A protein surface built from helices and short loops poses a mixed chemical problem. A binder has to cover nonpolar side chains closely enough to displace water, while giving the charges and backbone groups among them either a partner or access to solvent. Here that surface belonged to a phage tail assembly protein from Enterobacterales, possibly a single domain of it, and the binder was a nanobody. Every structure and effect on binding below was computed, so each is a plausible guess and none is a measurement.

Target sequence: MSEKNVITLTIGGTDVQFAPTLQAYNKCLNESARDEDIVGAVATYLKRIVVPESRDALARLLLMPGLGAQVAKKINELYAPTVEIEVKA

Starting nanobody: QWQLVESGGGLVQAGGSLRLSCTASGFTVSKRATGWYRQTAGNEREWVAFIFSKGSTSYADSVEGRFTISRDNAKNTVYLQMNSLKPEDTAVYYCAAIKVERFNFDVYDYWGQGTPVTVSS

This is the structural model for those sequences.
């Protein structure tokens, strides 16, 4: 069974799956620079990377202010550290 | 430095209305997700309603259709109009603002002192 970069998070007993990309993350950063409401930019980012089966679960989570950012932070921790482990100044 | 001051809480009969106010200092309400949480005795705080910088709003299922959040940018103030109040709306209502760090998505919550609302049957 092959796996793509799919991350599963369990939130309130519900599994929500995401397929993050660096391209989507960078777009979130660019949008947050022009929009002082970073909460909104993060919600848009999550909508871009959520797998289709988890879209309804994500929509409910995004009603709660701040939870989207917590989800994005966890995704970033799981996605980013695997590519930076050998960098040394 | 960020401060939020609530007012407008009190005692009201079921079916009645109240309007809560929250005046912010140290930041501009039009630039942050700002809104309301509430807390009943013995329970964790639950979100109620938020207004985002572009003006869109979000409501908890339990209050949608009955509560309306709005803001007055000139007064740096956010309002919660609570209509058709029920005894289960009894709680301490806290004004809150959400700050999210751009690169690491760290979330910081800033809270007011809270204003009690009691809805009697």
């Amino acid at each position: 069974m092959s796996e793509k970069n799919v991350i599963t998070l369990t939130i309130g007993g519900t599994d929500v799956q995401f397929a993050p990309t660096l391209q989507a993350y960078n777009k979130c950063l660019n949008e947050s620079a022009r929009d002082e409401d970073i909460v909104g930019a993060v919600a848009t980012y999550l909508k871009r990377i959520v797998v289709p089966e988890s879209r309804d679960a994500l929509a409910r989570l995004l009603l709660m202010p701040g939870l989207g950012a917590q989800v994005a932070k966890k995704i970033n921790e799981l996605y980013a550290p695997t590519v930076e482990i050998e960098v040394k100044a | 430095q960020w401060q939020l001051v609530e007012s407008g809480g009190g005692l009201v009969q079921a079916g009645g209305s109240l309007r809560l106010s929250c005046t912010a200092s140290g930041f501009t309400v039009s630039k942050r997700a700002t809104g309301w949480y509430r807390q009943t005795a013995g329970n964790e705080r639950e979100w109620v309603a938020f207004i985002f910088s572009k003006g869109s709003t979000s409501y908890a299922d339990s209050v949608e259709g009955r509560f309306t959040i709005s803001r007055d940018n000139a007064k740096n103030t956010v309002y919660l109009q609570m209509n058709s109040l029920k005894p289960e709306d009894t709680a301490v209502y806290y004004c809150a603002a959400i700050k999210v760090e751009r690169f690491n998505f760290d979330v910081y919550d800033y809270w007011g002192q809270g204003t009690p609302v009691t809805v009697s049957s």

Residues are numbered sequentially along each chain, without an antibody numbering scheme. Each mutant was made from the best design so far, called the incumbent, and all mutations were in the binder.

The mutation D109Y, in CDR3, was expected to strengthen the complex with the target, and it was carried forward. The aspartate had no stable partner on the target, whereas the tyrosine hydrogen-bonded to the backbone of target P65. The longer side chain probably helped by bringing a hydroxyl donor within reach of that loop.

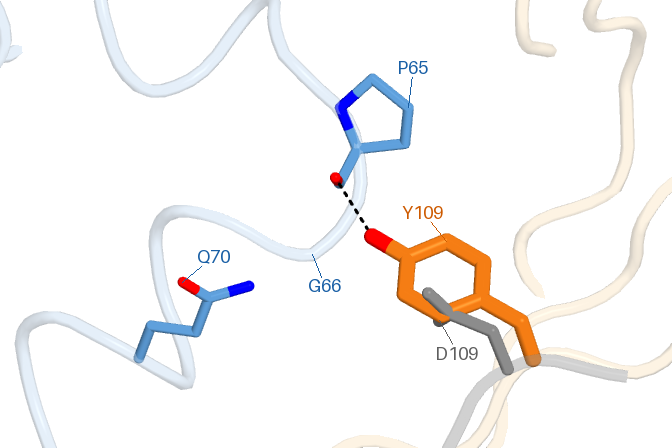
D109Y is shown near target P65, G66 and Q70, with the old side chain gray, the new one orange and target residues blue. These views use one predicted model apiece and draw its polar contacts as dashes; some don't hold up in repeat predictions, and the text doesn't count them.

For the CDR2 double mutant F50L and S53K, predicted affinity fell far below that of the incumbent. Binder F50 had rested against target P65, and binder S53 had touched and hydrogen-bonded to target D37. The mutant could not be placed reliably on the target, so its contacts offered no explanation. A lysine near an aspartate may look attractive, but proximity alone does not make a salt bridge.

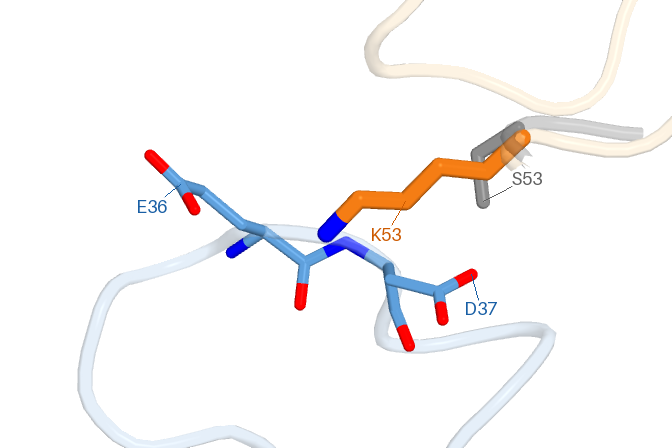
S53K is shown near target E36 and D37, with the mutant laid onto the earlier design's pose.

Modelled binding by the S53A mutant surpassed that of the incumbent, which it replaced. Alanine gave up the hydrogen bond to target D37 but still lay against that residue, and binder R32 gained a salt bridge with target E36. The serine's bond may have been worth little, since polar groups must shed water before they can pair.

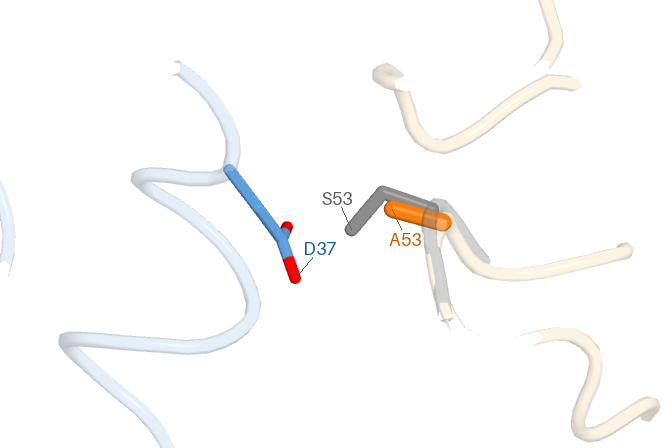
S53A is shown beside target D37.

Should I98L be made, the prediction ran, recognition of the target would continue essentially unaltered, so the mutation was set aside. In CDR3, isoleucine had touched target P65 and G66. Leucine kept only the proline contact, and binder R102 lost contact with target I38. These small packing differences apparently mattered little.

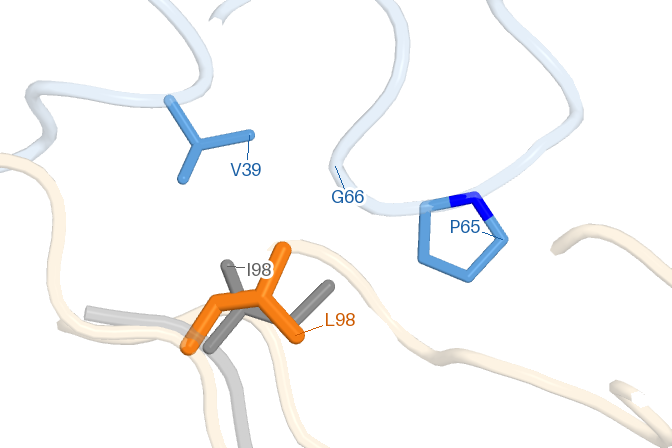
I98L is shown with target V39, P65 and G66.

When R32G and F52Y were made together, computed binding went up, and both passed into the incumbent. Glycine in CDR1 lost the arginine's salt bridge to target E36 and its hydrogen bond to that residue's backbone. Tyrosine in CDR2 covered target V39, as phenylalanine had. Elsewhere, binder V107 reached target Q70, while binder R102 stopped packing against target S32 and I38. These contacts did not readily explain the gain, and neither mutation could be credited alone.

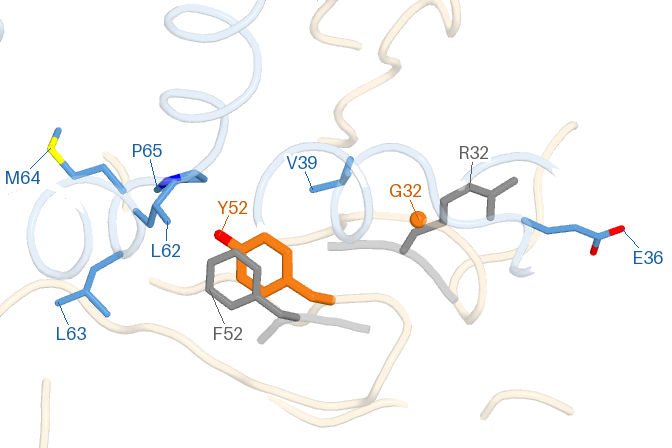
R32G and F52Y are shown with target E36, V39 and L62 through P65.

The pair K31Y and F105W was expected to weaken the complex and was dropped. Tyrosine in CDR1 still touched target E36 but could not form the lysine's salt bridge. In CDR3, F105 had sat among target Y25, C28, V42, Y45, A72 and K73, and tryptophan kept these neighbours while adding target N76. However, binder R102 lost its hydrogen bonds to target S32 and the backbone of target L29. The lost charge or a loop displaced by the larger ring could each have been responsible.

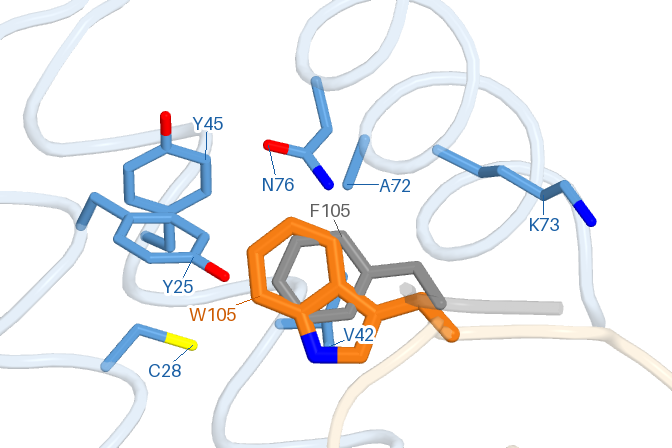
F105W is shown among target Y25, C28, V42, Y45, A72, K73 and N76.

For the mutant carrying S58W and D106E, predicted affinity fell steeply, and the incumbent stood. Tryptophan in CDR2 still lay against target L63 but lost the serine's hydrogen bond to its backbone. Glutamate in CDR3 preserved the salt bridge with target K73 and added packing against it. Trading a small hydroxyl for a bulky ring seemed the likelier cause, although the mutations were not separated.

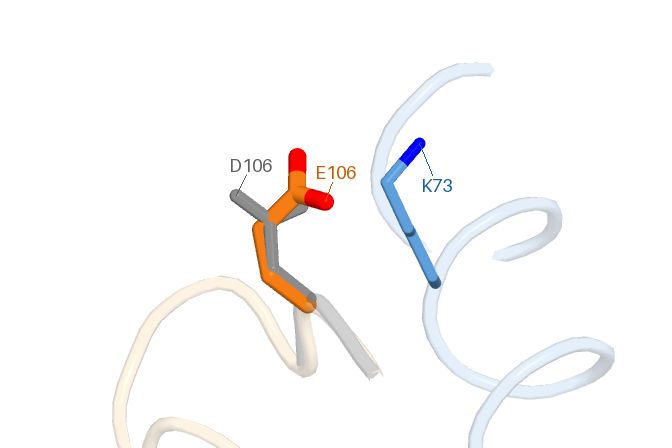
D106E is shown beside target K73.

Computed binding by the F103Y mutant resembled that of the incumbent, so phenylalanine stayed. This CDR3 residue hydrogen-bonded to target Y25 through its own backbone and leaned on target L29, and tyrosine did both as well. A new contact with target I85 brought no net benefit, while binder F105 lost touch with target Y45.

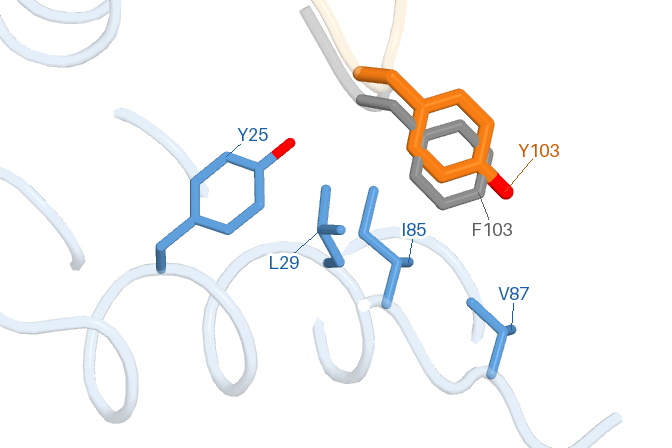
F103Y is shown with target Y25, L29, I85 and V87.

Were N104Q made, recognition was predicted to continue much as before, and the mutation was not kept. Both amides only grazed target K73 and N76, so the extra methylene found no new partner for this CDR3 position. Binder Y37, in the framework, gained a contact with target P65 to no evident effect.

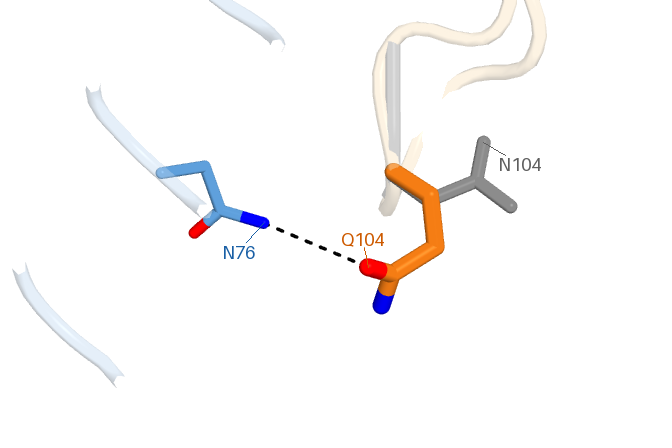
N104Q is shown near target N76.

When A33W was made in CDR1, modelled binding went down sharply, and alanine was retained. Its methyl group had rested on target V39. Tryptophan touched both V39 and P65 of the target, and binder V100 also reached target V39, but binder Y52 lost its contact with that valine. The large ring probably crowded a space that was already well filled, so added contacts did not mean a better fit.

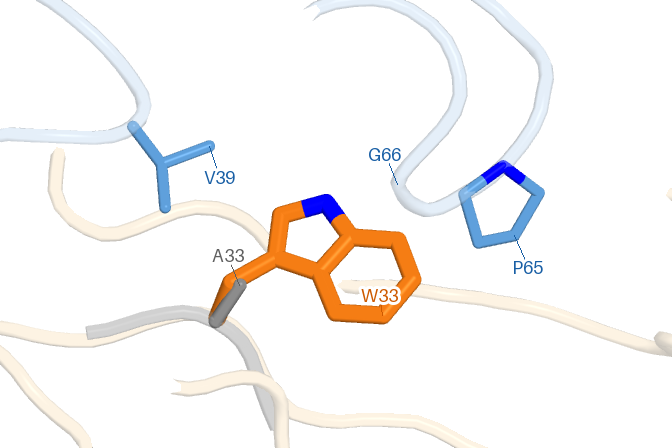
A33W is shown with target V39, P65 and G66.

The mutation N104Y was expected to leave the complex about as stable as before, and the incumbent remained. Like asparagine and glutamine, tyrosine merely brushed target K73 and N76, while binder F105 lost its contact with target Y45. Tolerance of such different side chains suggested that position 104 lay at the margin of the interface.

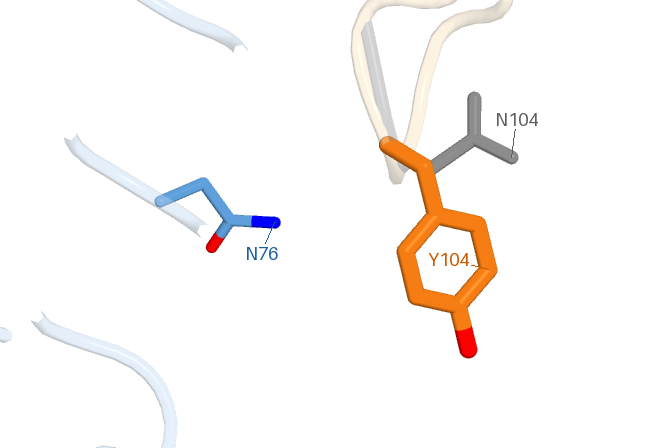
N104Y is shown near target N76.

For the mutant combining F105L and Y109F, predicted affinity fell far below the incumbent's, and neither mutation was kept. Leucine held on to target A72 and K73 but no longer reached target Y25, C28, V42 or Y45. Phenylalanine at 109, lacking a hydroxyl, lost the hydrogen bonds that tyrosine by then made to target Q70 and the backbone of target P65. The backbone of binder F103 also lost its bond to target Y25. Either mutation could have been costly.

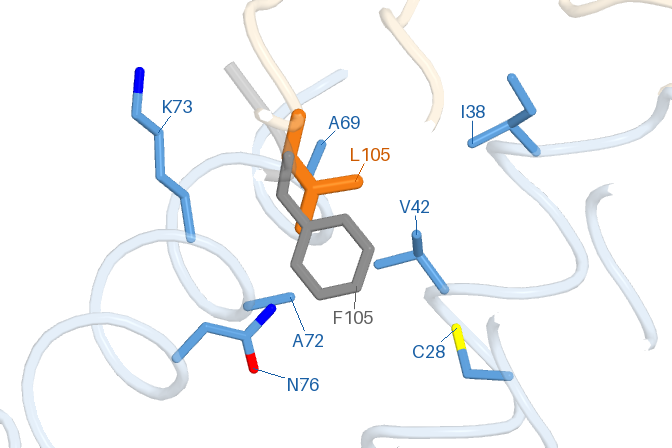
F105L is shown among target C28, I38, V42, A69, A72, K73 and N76.

Modelled binding by the single mutant F105L trailed that of the incumbent by a wide margin, and it too was discarded. Leucine again touched only A72 and K73 of the target. Binder R102 again stopped packing against target L29, and binder F103 lost its bond to target Y25. F105L was thus sufficient for a large loss, which left the cost of Y109F unknown. The flat aromatic ring probably filled the pocket between the target's helices and steadied its CDR3 neighbours.

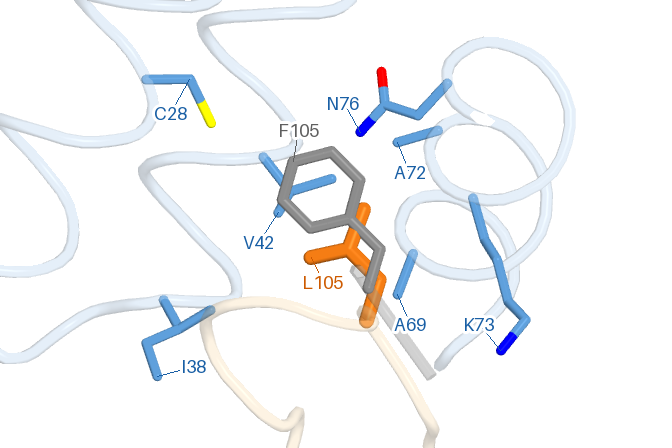
F105L is shown with target residues including C28, V42, A72 and K73.

Were G32R and A33S made together, recognition was predicted to deteriorate greatly, so the incumbent was unchanged. The restored arginine only skimmed target E36, without its former salt bridge. Serine exchanged the alanine's packing on target V39 for a hydrogen bond to target D37. The backbone of binder A53 also bonded to that aspartate, while binder R102 lost its hydrogen bond to target S32. New polar bonds may have been poor compensation for nonpolar packing, but A33S was never tested alone.

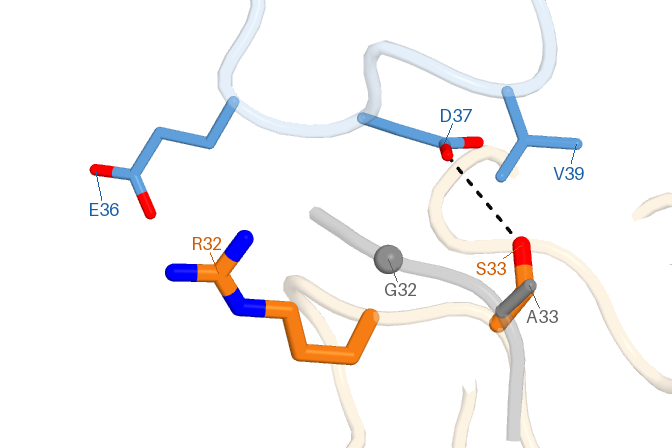
G32R and A33S are shown with target E36, D37 and V39.

When S58T was made, computed binding stayed about level, and serine was retained. Threonine likewise lay against target L63 and hydrogen-bonded to its backbone. New contacts of binder Y37 with target P65 and binder F105 with target I38 made no clear difference. Set beside the mutant containing S58W, this suggested that a small hydroxyl side chain suited the position.

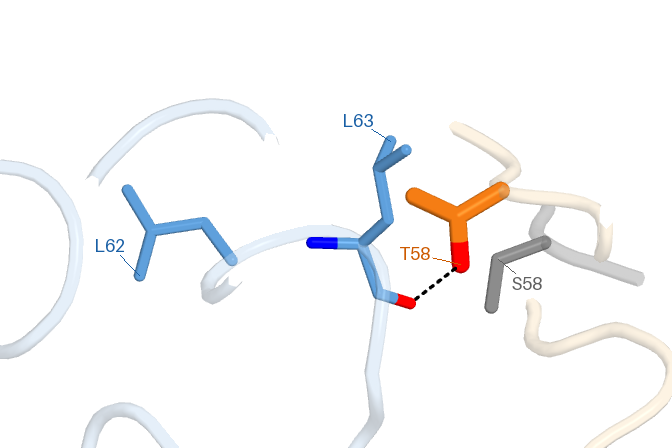
S58T is shown beside target L62 and L63.

The CDR3 pair I98L and V107S was expected to strengthen the complex, and this mutant became the incumbent. Where isoleucine had touched target P65, leucine now lay against target V39 and G66. Valine had packed against target A69 and Q70, which the smaller, polar serine scarcely reached. I98L alone had been neutral, but in an earlier background, so the gain could not simply be assigned to V107S. Possibly the smaller residue let the loop settle with leucine in a better position.

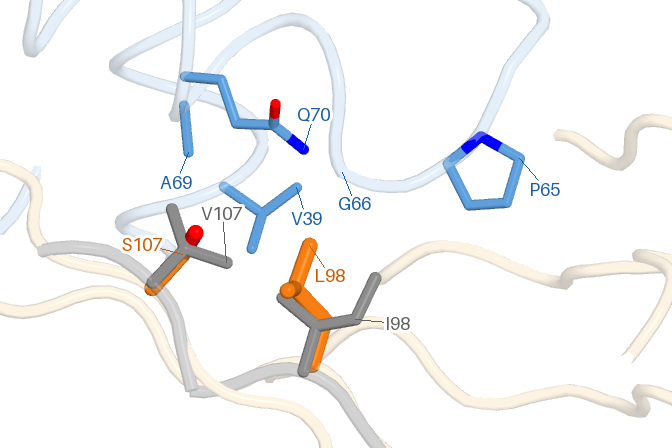
I98L and V107S are shown with target V39, P65, G66, A69 and Q70.

This design was the best overall, carrying R32G, F52Y, S53A, I98L, V107S and D109Y. It was predicted to bind far better than the starting nanobody, and its interface was modelled with confidence.

Final sequence: QWQLVESGGGLVQAGGSLRLSCTASGFTVSKGATGWYRQTAGNEREWVAFIYAKGSTSYADSVEGRFTISRDNAKNTVYLQMNSLKPEDTAVYYCAALKVERFNFDSYYYWGQGTPVTVSS

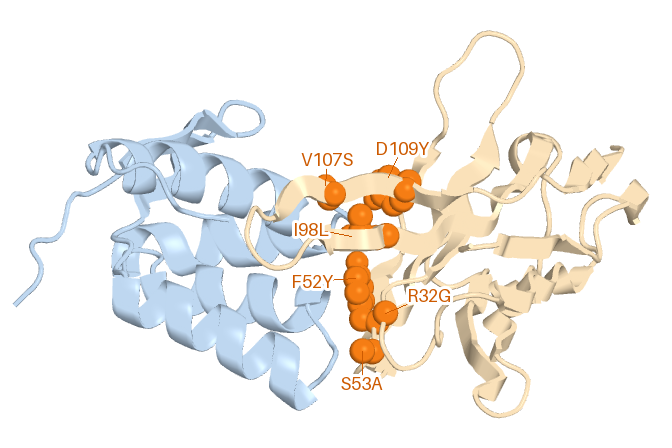
The whole final complex is shown with the target pale blue, the binder pale orange and the side chains that differ from the start as orange spheres.

Taken together, the predictions favored a binder with phenylalanine at 105, seated among target Y25, C28, I38, V42, A72 and K73. Around it, binder R102 and the backbone of binder F103 supplied hydrogen bonds, and an acidic residue at 106 paired with target K73. The target's stretch from L63 to P65 was covered by binder aromatics Y37, W47 and F50, with its backbone engaged by tyrosine at 109 and serine or threonine at 58. Near target D37 and V39, the favored binder had alanines at 33 and 53, alongside Y52, L98 and V100. The binder's G32 with Y52, and L98 with S107, were supported only as pairs.

Binder position 104 tolerated either amide or tyrosine, and 103 accepted phenylalanine or tyrosine. The predictions argued most directly against leucine at 105 and tryptophan at 33. With less certainty, because each came with a second mutation, they also disfavored tryptophan at 58 or 105, lysine at 53, leucine at 50, tyrosine at 31 and serine at 33. On this target they favored side chains sized to the available space over those that simply added bulk or polar contacts.